Q: The target is an MmcQ/YjbR family DNA-binding protein from Amycolatopsis suaedae.

Target sequence: MPTIDDVRDLSLALPDTTEGTHFRMPSFEVGGKHFAVVQKGKNRVLLYLAESDGRSAIAKDPQAVSESIRRDKWEGVWVDLSSVKAPTLKKLVTLAHKTKSG

Starting binder: SKVVESLEEKMEALTERVEFLFKNGLVNNPEILEILDDAEFDIGEDVREKEEEGIPDYKPIEKKQDAVAKKVEALIKQNQ

Co-folded model of the target and the binder:
């Protein structure tokens, strides 16, 4: 099963990615924009995917991937690291990075 | 900003207090941990949204954190 360290390794392998914090939560950023935020206590990562990409990811793996909606607005997807397969995590981290790269 | 730093410090202090109590077997209610994890994310997102404003008003966020701390302390007291 993938770990938080795997999220870190996958993220930092992507171009122009930096590691930061988002109000005490580990984050990974490109161009000053976070594309991944880790919630350690629940062993999951928020990936800031576009809605169409996020809905597709949820449909493919509803057990590991769920919507994140904040104040009735799409935010991205939660990826449960206890359930997700490593290839799926890699695809989604890469896609979130692309989404925030512009 | 000094307000955001203060919010982070208060959340850290509350989290460290709870972790200490759990580590030493003085509390065992998992609801306390759930509340802290949810609040950290919720407050963090509120802060990010406010930082996109020109002159952000953090008072609603400060009130939310105070309410979280009050709820956590009440649950600690019930568990002890």

A: All structures and effects on binding here are computed, not measured, and reflect how a prediction model judges the interface.

Q: The first candidate makes Phe41Ala and Asp46Ser in the binder's second helix. Phe41 packs against the target's Met25, Leu46 and Trp78, and Asp46 forms salt bridges with its Arg70 and Arg71. What happens?

A: The modelled interaction gets weaker, and the binder cannot be placed reliably. Losing hydrophobic bulk, negative charge or both could be responsible. The starting design remains the parent.

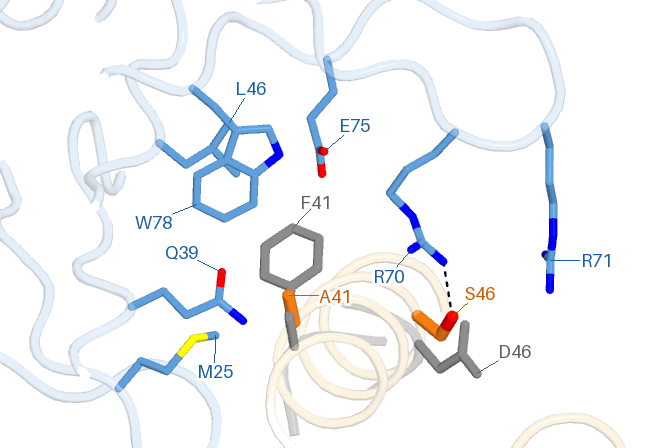
Phe41Ala and Asp46Ser near the target's Met25, Leu46, Trp78, Arg70 and Arg71, with old side chains gray, new ones orange and target residues blue. Only one of the repeated predictions is pictured each time, with dashes for its possible hydrogen bonds; the description keeps to bonds found in a majority of the models.

Q: What about Asp38Leu with Asp42Leu? These aspartates pair with the target's Lys42 and Arg70, respectively.

A: Computed binding goes down sharply, with no dependable binding arrangement. Leucine is close to aspartate in size but cannot form salt bridges, which suggests that charge matters along this stretch.

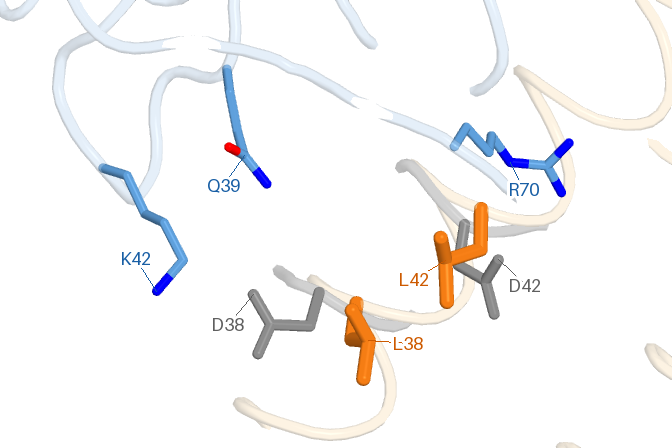
Asp38Leu and Asp42Leu beside the target's Gln39, Lys42 and Arg70.

Q: And Gln78Lys? This glutamine in the binder's third helix has no lasting contact with the target.

A: Computed binding is essentially unchanged. Lysine finds no partner either, and the parent stays.

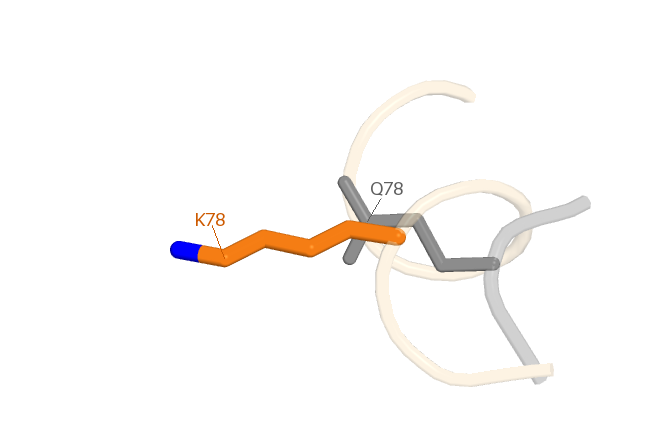
Gln78Lys, with no target residue close enough to draw.

Q: How does Glu16Asp fare? Glu16, in the first helix, also lacks a steady contact.

A: It performs like the parent in silico. The shorter acid makes no steady contact either, and the edit is not kept.

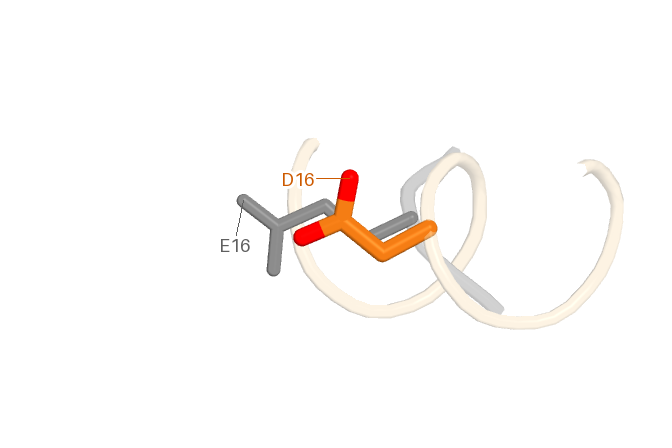
Glu16Asp, with no target residue within drawing range.

Q: Next come Glu12Ser and Glu40His. Glu12 leans on the target's Arg24, while Glu40 forms a salt bridge with that arginine and packs against it, Phe23 and Met25.

A: The modelled interaction gets much stronger, and this becomes the parent. His40 rests against the target's Phe23 and Arg24, which Ser12 only grazes. Arg24 leaves the binder's Glu8 and Met11 for Thr15 and a salt bridge with Glu19. Elsewhere, the binder's Asp37 gains a hydrogen bond to the target's Gln39, and Glu34 loses its bridge to Lys42. The target's Phe23–Arg24 loop may fit better this way, though neither edit can be credited alone.

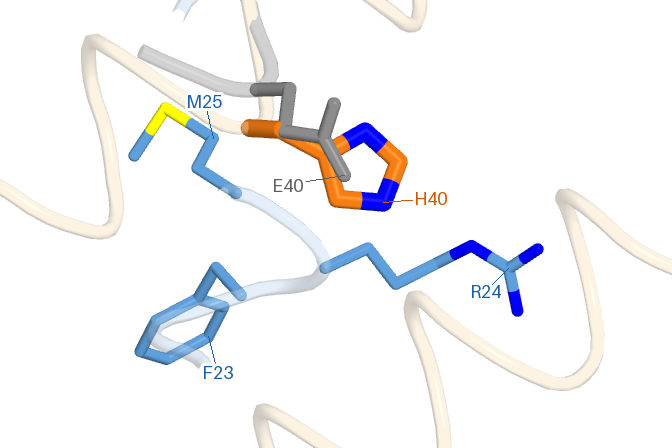
Glu40His beside the target's Phe23, Arg24 and Met25.

Q: What does Glu16Asp do on this parent, where Glu16 just brushes the target's Arg24?

A: Computed binding goes up, and the edit is carried forward. Asp16 forms a salt bridge with Arg24. The previous edits apparently bring that arginine within reach, so a once neutral change now helps.

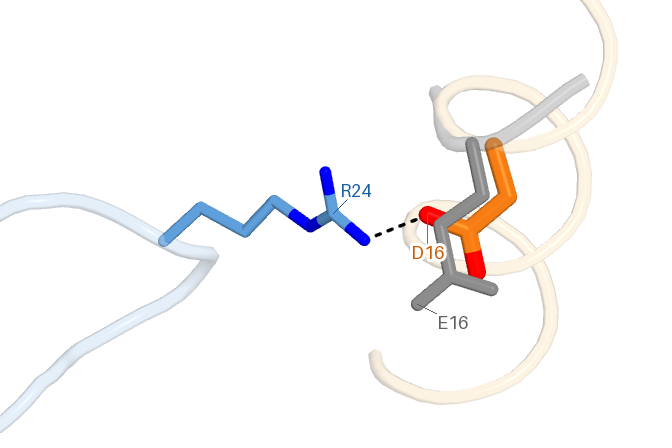
Glu16Asp beside the target's Arg24.

Q: Consider Ser12Gln, Asp16Glu, Asp37Tyr and Phe41Leu. Ser12 now hydrogen-bonds to the target's Arg24, and Asp16 pairs with it. Asp37 hydrogen-bonds to the target's Gln39 and Gly41 backbone, and Phe41 sits on its Met25, Leu46 and Trp78.

A: This candidate underperforms badly in silico. Leu41 keeps the same neighbours, but Tyr37 loses the bond to Gly41. Arg24 slips from binder positions 12, 15, 16 and 19 toward Glu8. Undoing that arrangement plausibly contributes, though the edits are not separated.

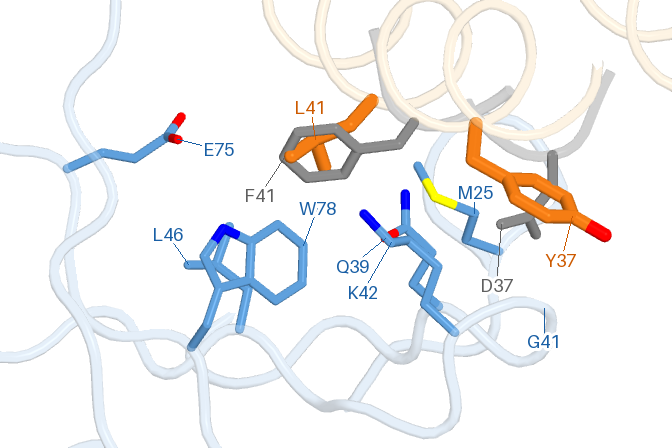
Phe41Leu and Asp37Tyr among the target's Met25, Gln39, Gly41, Leu46 and Trp78.

Q: What of Val3Ala, Thr15Ser, Pro56His and Asp66Glu? Only Thr15 has a steady contact, against the target's Arg24.

A: It outperforms the parent in silico and takes its place, with all four edits. Ser15 still packs against Arg24, the other three stay off the target, and the binder's His40 gains a hydrogen bond to the target's Phe23 backbone. That bond may help, but the contacts do not show which edit matters.

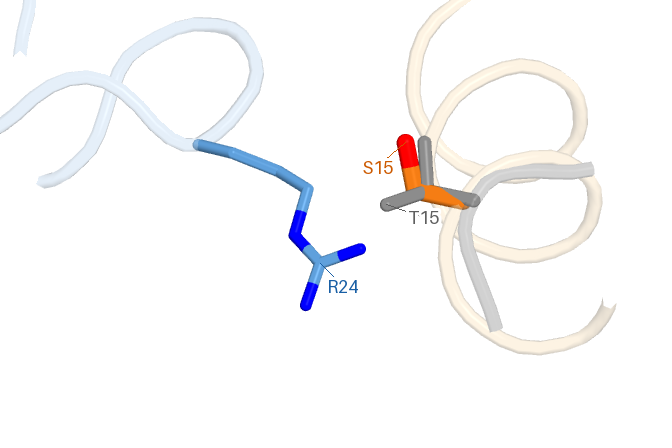
Thr15Ser beside the target's Arg24.

Q: Now take Gly44Leu and Arg48Tyr. Gly44's backbone hydrogen-bonds to the target's His22. Arg48 packs against the target's His34, hydrogen-bonds to its Tyr48 and pairs with its Glu75.

A: The modelled interaction gets weaker. Leu44 touches the target's Phe23 and Met25 but loses the His22 bond, and the binder's Tyr48 lies on His34 and Val37 without the salt bridge. Added packing seemingly fails to repay lost polar contacts or crowding.

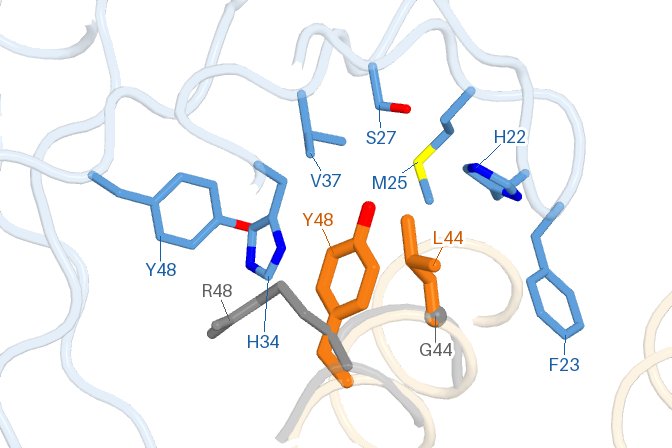
Gly44Leu and Arg48Tyr near the target's His22, Phe23, Met25, His34 and Val37.

Q: And Phe41Tyr alone? Here Phe41 contacts the target's Met25, Gln39, Leu46 and Trp78.

A: Computed binding holds level, so the parent stays. Tyrosine keeps Met25 and Trp78 and hydrogen-bonds to the target's Ser68 and Glu75, perhaps offsetting the packing it gives up.

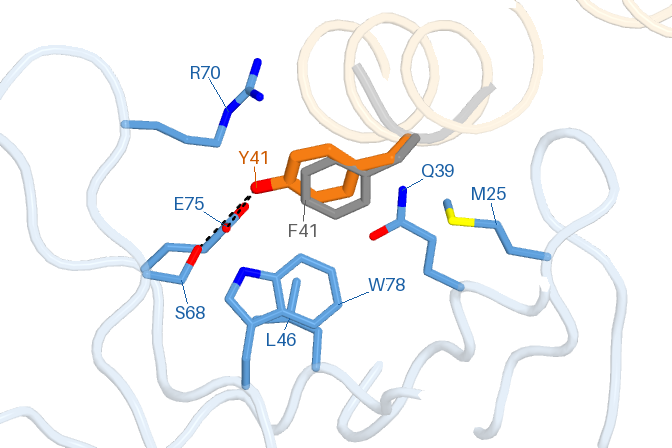
Phe41Tyr among the target's Met25, Leu46, Ser68, Glu75 and Trp78.

Q: Another candidate combines Phe41Trp, Glu45Arg, Asp46Leu and Arg48Asp. Phe41 occupies the target's hydrophobic patch, and Glu45 contacts its Tyr48 and Arg70, close to the like-charged Glu75. Asp46 pairs with the target's Arg70 and Arg71, and Arg48 with Glu75.

A: Computed binding drops steeply. Trp41 adds the target's Val37, Arg45 pairs with Glu75 and Asp48 bonds to His22, but Leu46 hardly reaches the arginines. Removing acids beside that positive patch may outweigh the new contacts.

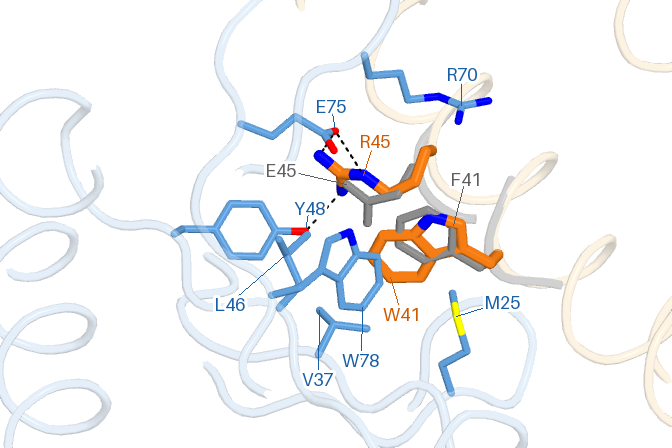
Phe41Trp and Glu45Arg near the target's Met25, Tyr48, Arg70, Glu75 and Trp78.

Q: What about Leu7Ile, Glu8Gln, Met11Ile and Glu19Ala? The first three positions pack around the target's Phe23, with Glu8 also bonding to its backbone, and Glu19 pairs with Arg24.

A: It underperforms in silico. Packing on Phe23 survives, but the backbone bond, the Glu19 bridge and the binder's Ser15 contact with Arg24 disappear. Hydrophobic contact alone probably holds this loop less well.

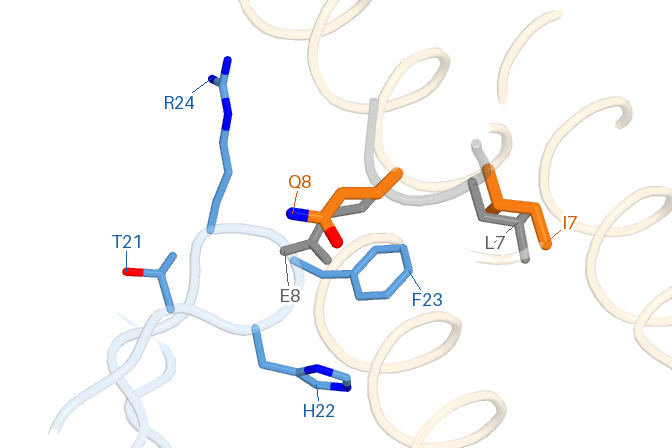
Leu7Ile and Glu8Gln beside the target's His22, Phe23 and Arg24.

Q: How do Asp16Gln, Gly44Asp, Asp46Trp and Arg48Gln fare? Gly44 bonds to the target's His22, and the others pair with its Arg24, its Arg70 and Arg71, and its Glu75, respectively.

A: The modelled interaction gets far weaker, and the binder's position becomes uncertain. Stripping charge partners from several sites while enlarging position 44 offers many possible causes.

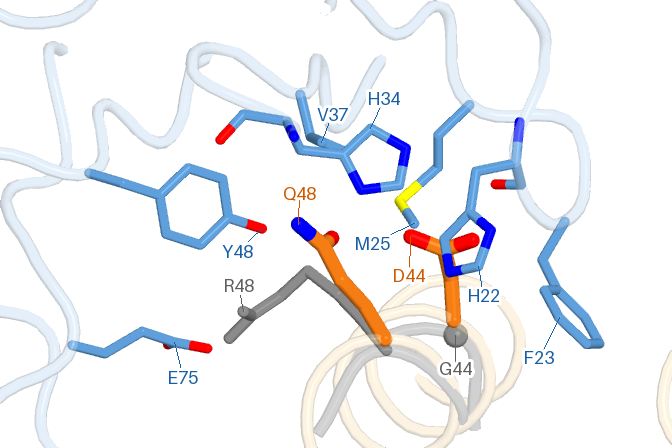
Gly44Asp and Arg48Gln laid onto the parent's pose, near the target's His22, His34, Tyr48 and Glu75.

Q: Next are Val4Ile, Glu19Arg, Asp37Ser and His40Asn. Val4 skims the target's Phe23, Glu19 pairs with Arg24, and Asp37 bonds to Gln39 and Gly41. His40 packs against Phe23 and Arg24 and bonds to the Phe23 backbone.

A: Computed binding goes down. Ile4 changes little, Ser37 keeps Gln39 but loses Gly41, and Asn40 keeps the backbone bond without the packing. Arg19 also puts a positive charge beside the target's Arg24. Any of these last three changes could contribute.

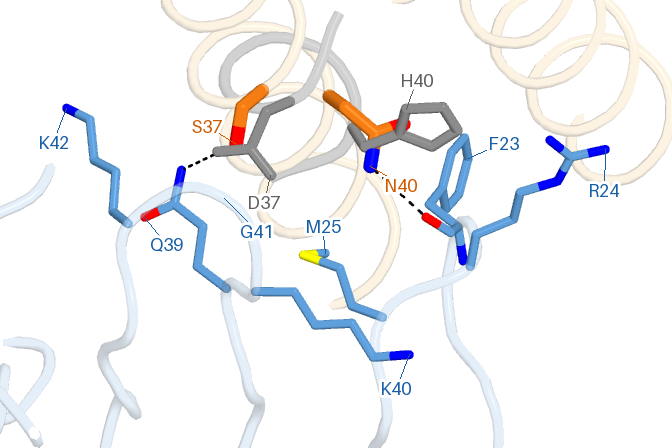
Asp37Ser and His40Asn near the target's Phe23, Arg24, Gln39 and Gly41.

Q: What does Gly44Arg do alone, replacing the glycine whose backbone bonds to the target's His22?

A: The candidate underperforms by a wide margin in silico. Arginine reaches the target's Phe23, Met25, Val37 and His34, yet the His22 bond vanishes, as it does with leucine. The helix probably needs to lie close here, leaving little room for a side chain.

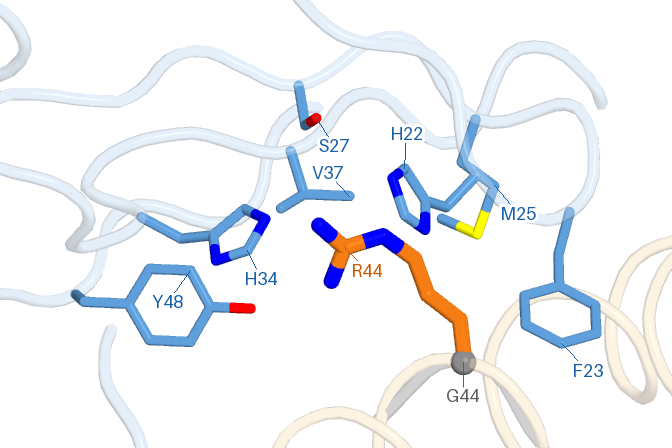
Gly44Arg among the target's His22, Phe23, Met25, His34 and Val37.

Q: And Glu19Pro with Glu49Asn? Glu19 pairs with the target's Arg24, and Glu49 with its Arg70 and Arg71, although near Glu75.

A: Computed binding falls a long way. Pro19 has no steady contact, and Asn49 only brushes Arg70 and Glu75. The lost salt bridges are a likely cause, and proline may also distort the first helix.

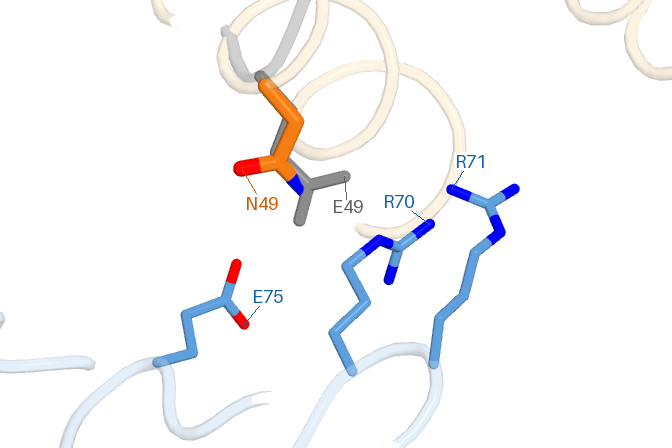
Glu49Asn near the target's Arg70, Arg71 and Glu75.

Q: What about Arg48Phe, replacing the arginine that contacts the target's His34, Tyr48 and Glu75?

A: The modelled interaction stays about the same, and the parent is retained. The ring packs against the target's His22, His34 and Val37, apparently compensating for the polar contacts. This points to Gly44Leu as the likelier problem in its pairing with Arg48Tyr.

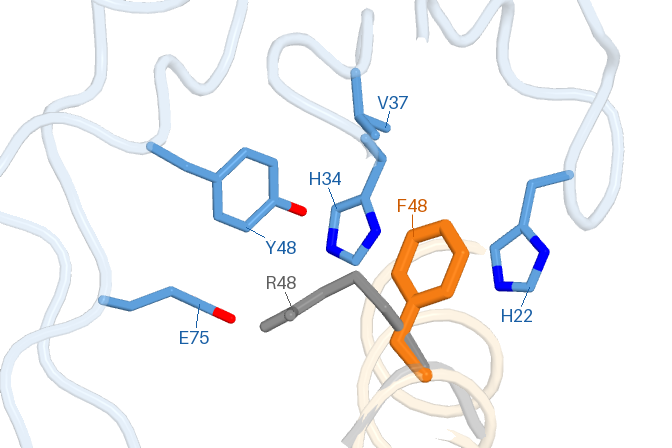
Arg48Phe near the target's His22, His34, Val37, Tyr48 and Glu75.

Q: Consider Lys10Arg, Ser12Asp, His40Ser and Gln78Lys. Lys10 and Gln78 lack steady contacts, Ser12 grazes the target's Arg24, and His40 packs against Phe23 and Arg24 while bonding to the Phe23 backbone.

A: The modelled interaction weakens. Arg10 and Lys78 stay off the target, and Asp12 gains a salt bridge to Arg24. Ser40, like asparagine, keeps the backbone bond but loses the packing, hinting that the histidine ring matters.

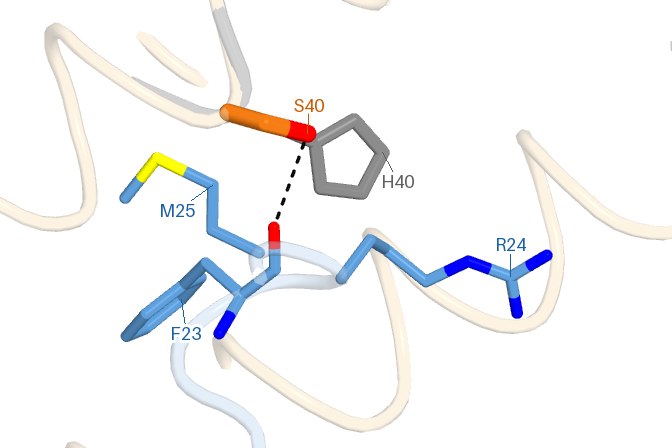
His40Ser beside the target's Phe23, Arg24 and Met25.

Q: How about Glu8Thr, Phe41Ala, Ile43Thr and Glu45Thr? Glu8 and Ile43 contact the target's Phe23, Phe41 covers its Met25, Leu46 and Trp78, and Glu45 touches its Tyr48 and Arg70.

A: Computed binding goes down heavily, and no reliable placement emerges. Both candidates with Ala41 share that uncertainty, which fits an anchoring role for the ring, though each carries other edits.

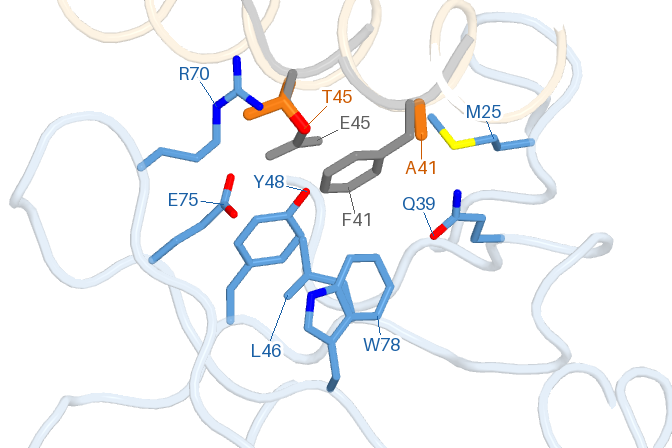
Phe41Ala and Glu45Thr laid onto the parent's pose, near the target's Met25, Leu46, Tyr48, Arg70 and Trp78.

Q: Which design is best overall?

A: The parent carrying Val3Ala, Glu12Ser, Thr15Ser, Glu16Asp, Glu40His, Pro56His and Asp66Glu. It far outperforms the starting binder in silico, with a confidently predicted interface.

Final sequence: SKAVESLEEKMSALSDRVEFLFKNGLVNNPEILEILDDAHFDIGEDVREKEEEGIHDYKPIEKKQEAVAKKVEALIKQNQ

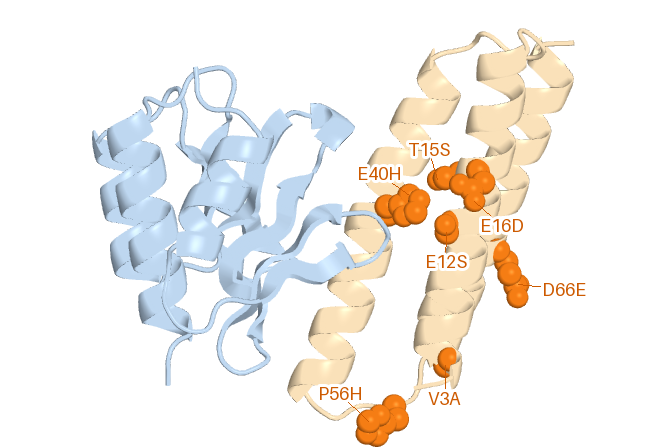
The final complex, with the target pale blue, the binder pale orange and side chains that differ from the start as orange spheres.

Q: What does this target want from a binder?

A: The predictions favor a close fit around the target's Phe23–Arg24 loop. The binder's Leu7, Met11, Ile43 and Val47 give Phe23 hydrophobic cover, while Glu8 and His40 bond to its backbone and His40 adds ring packing. Arg24 is best met by Asp16 and Glu19, with Ser15 alongside.

On the binder's second helix, they favor phenylalanine or tyrosine at 41, against the target's Met25 and Trp78, and glycine at 44, beside His22. Position 48 accepts arginine or phenylalanine. Acids at 38, 42, 46 and 49 complement the target's Lys42, Arg70 and Arg71, while Asp37 and Glu45 hydrogen-bond to its Gln39 and Tyr48.

The predictions argue against bulk at binder position 44 and, less firmly because those edits come in groups, against shrinking 40 or 41, removing the arginine-facing acids or placing positive charge at 19. Extra contacts do not reliably raise computed binding when they displace existing ones.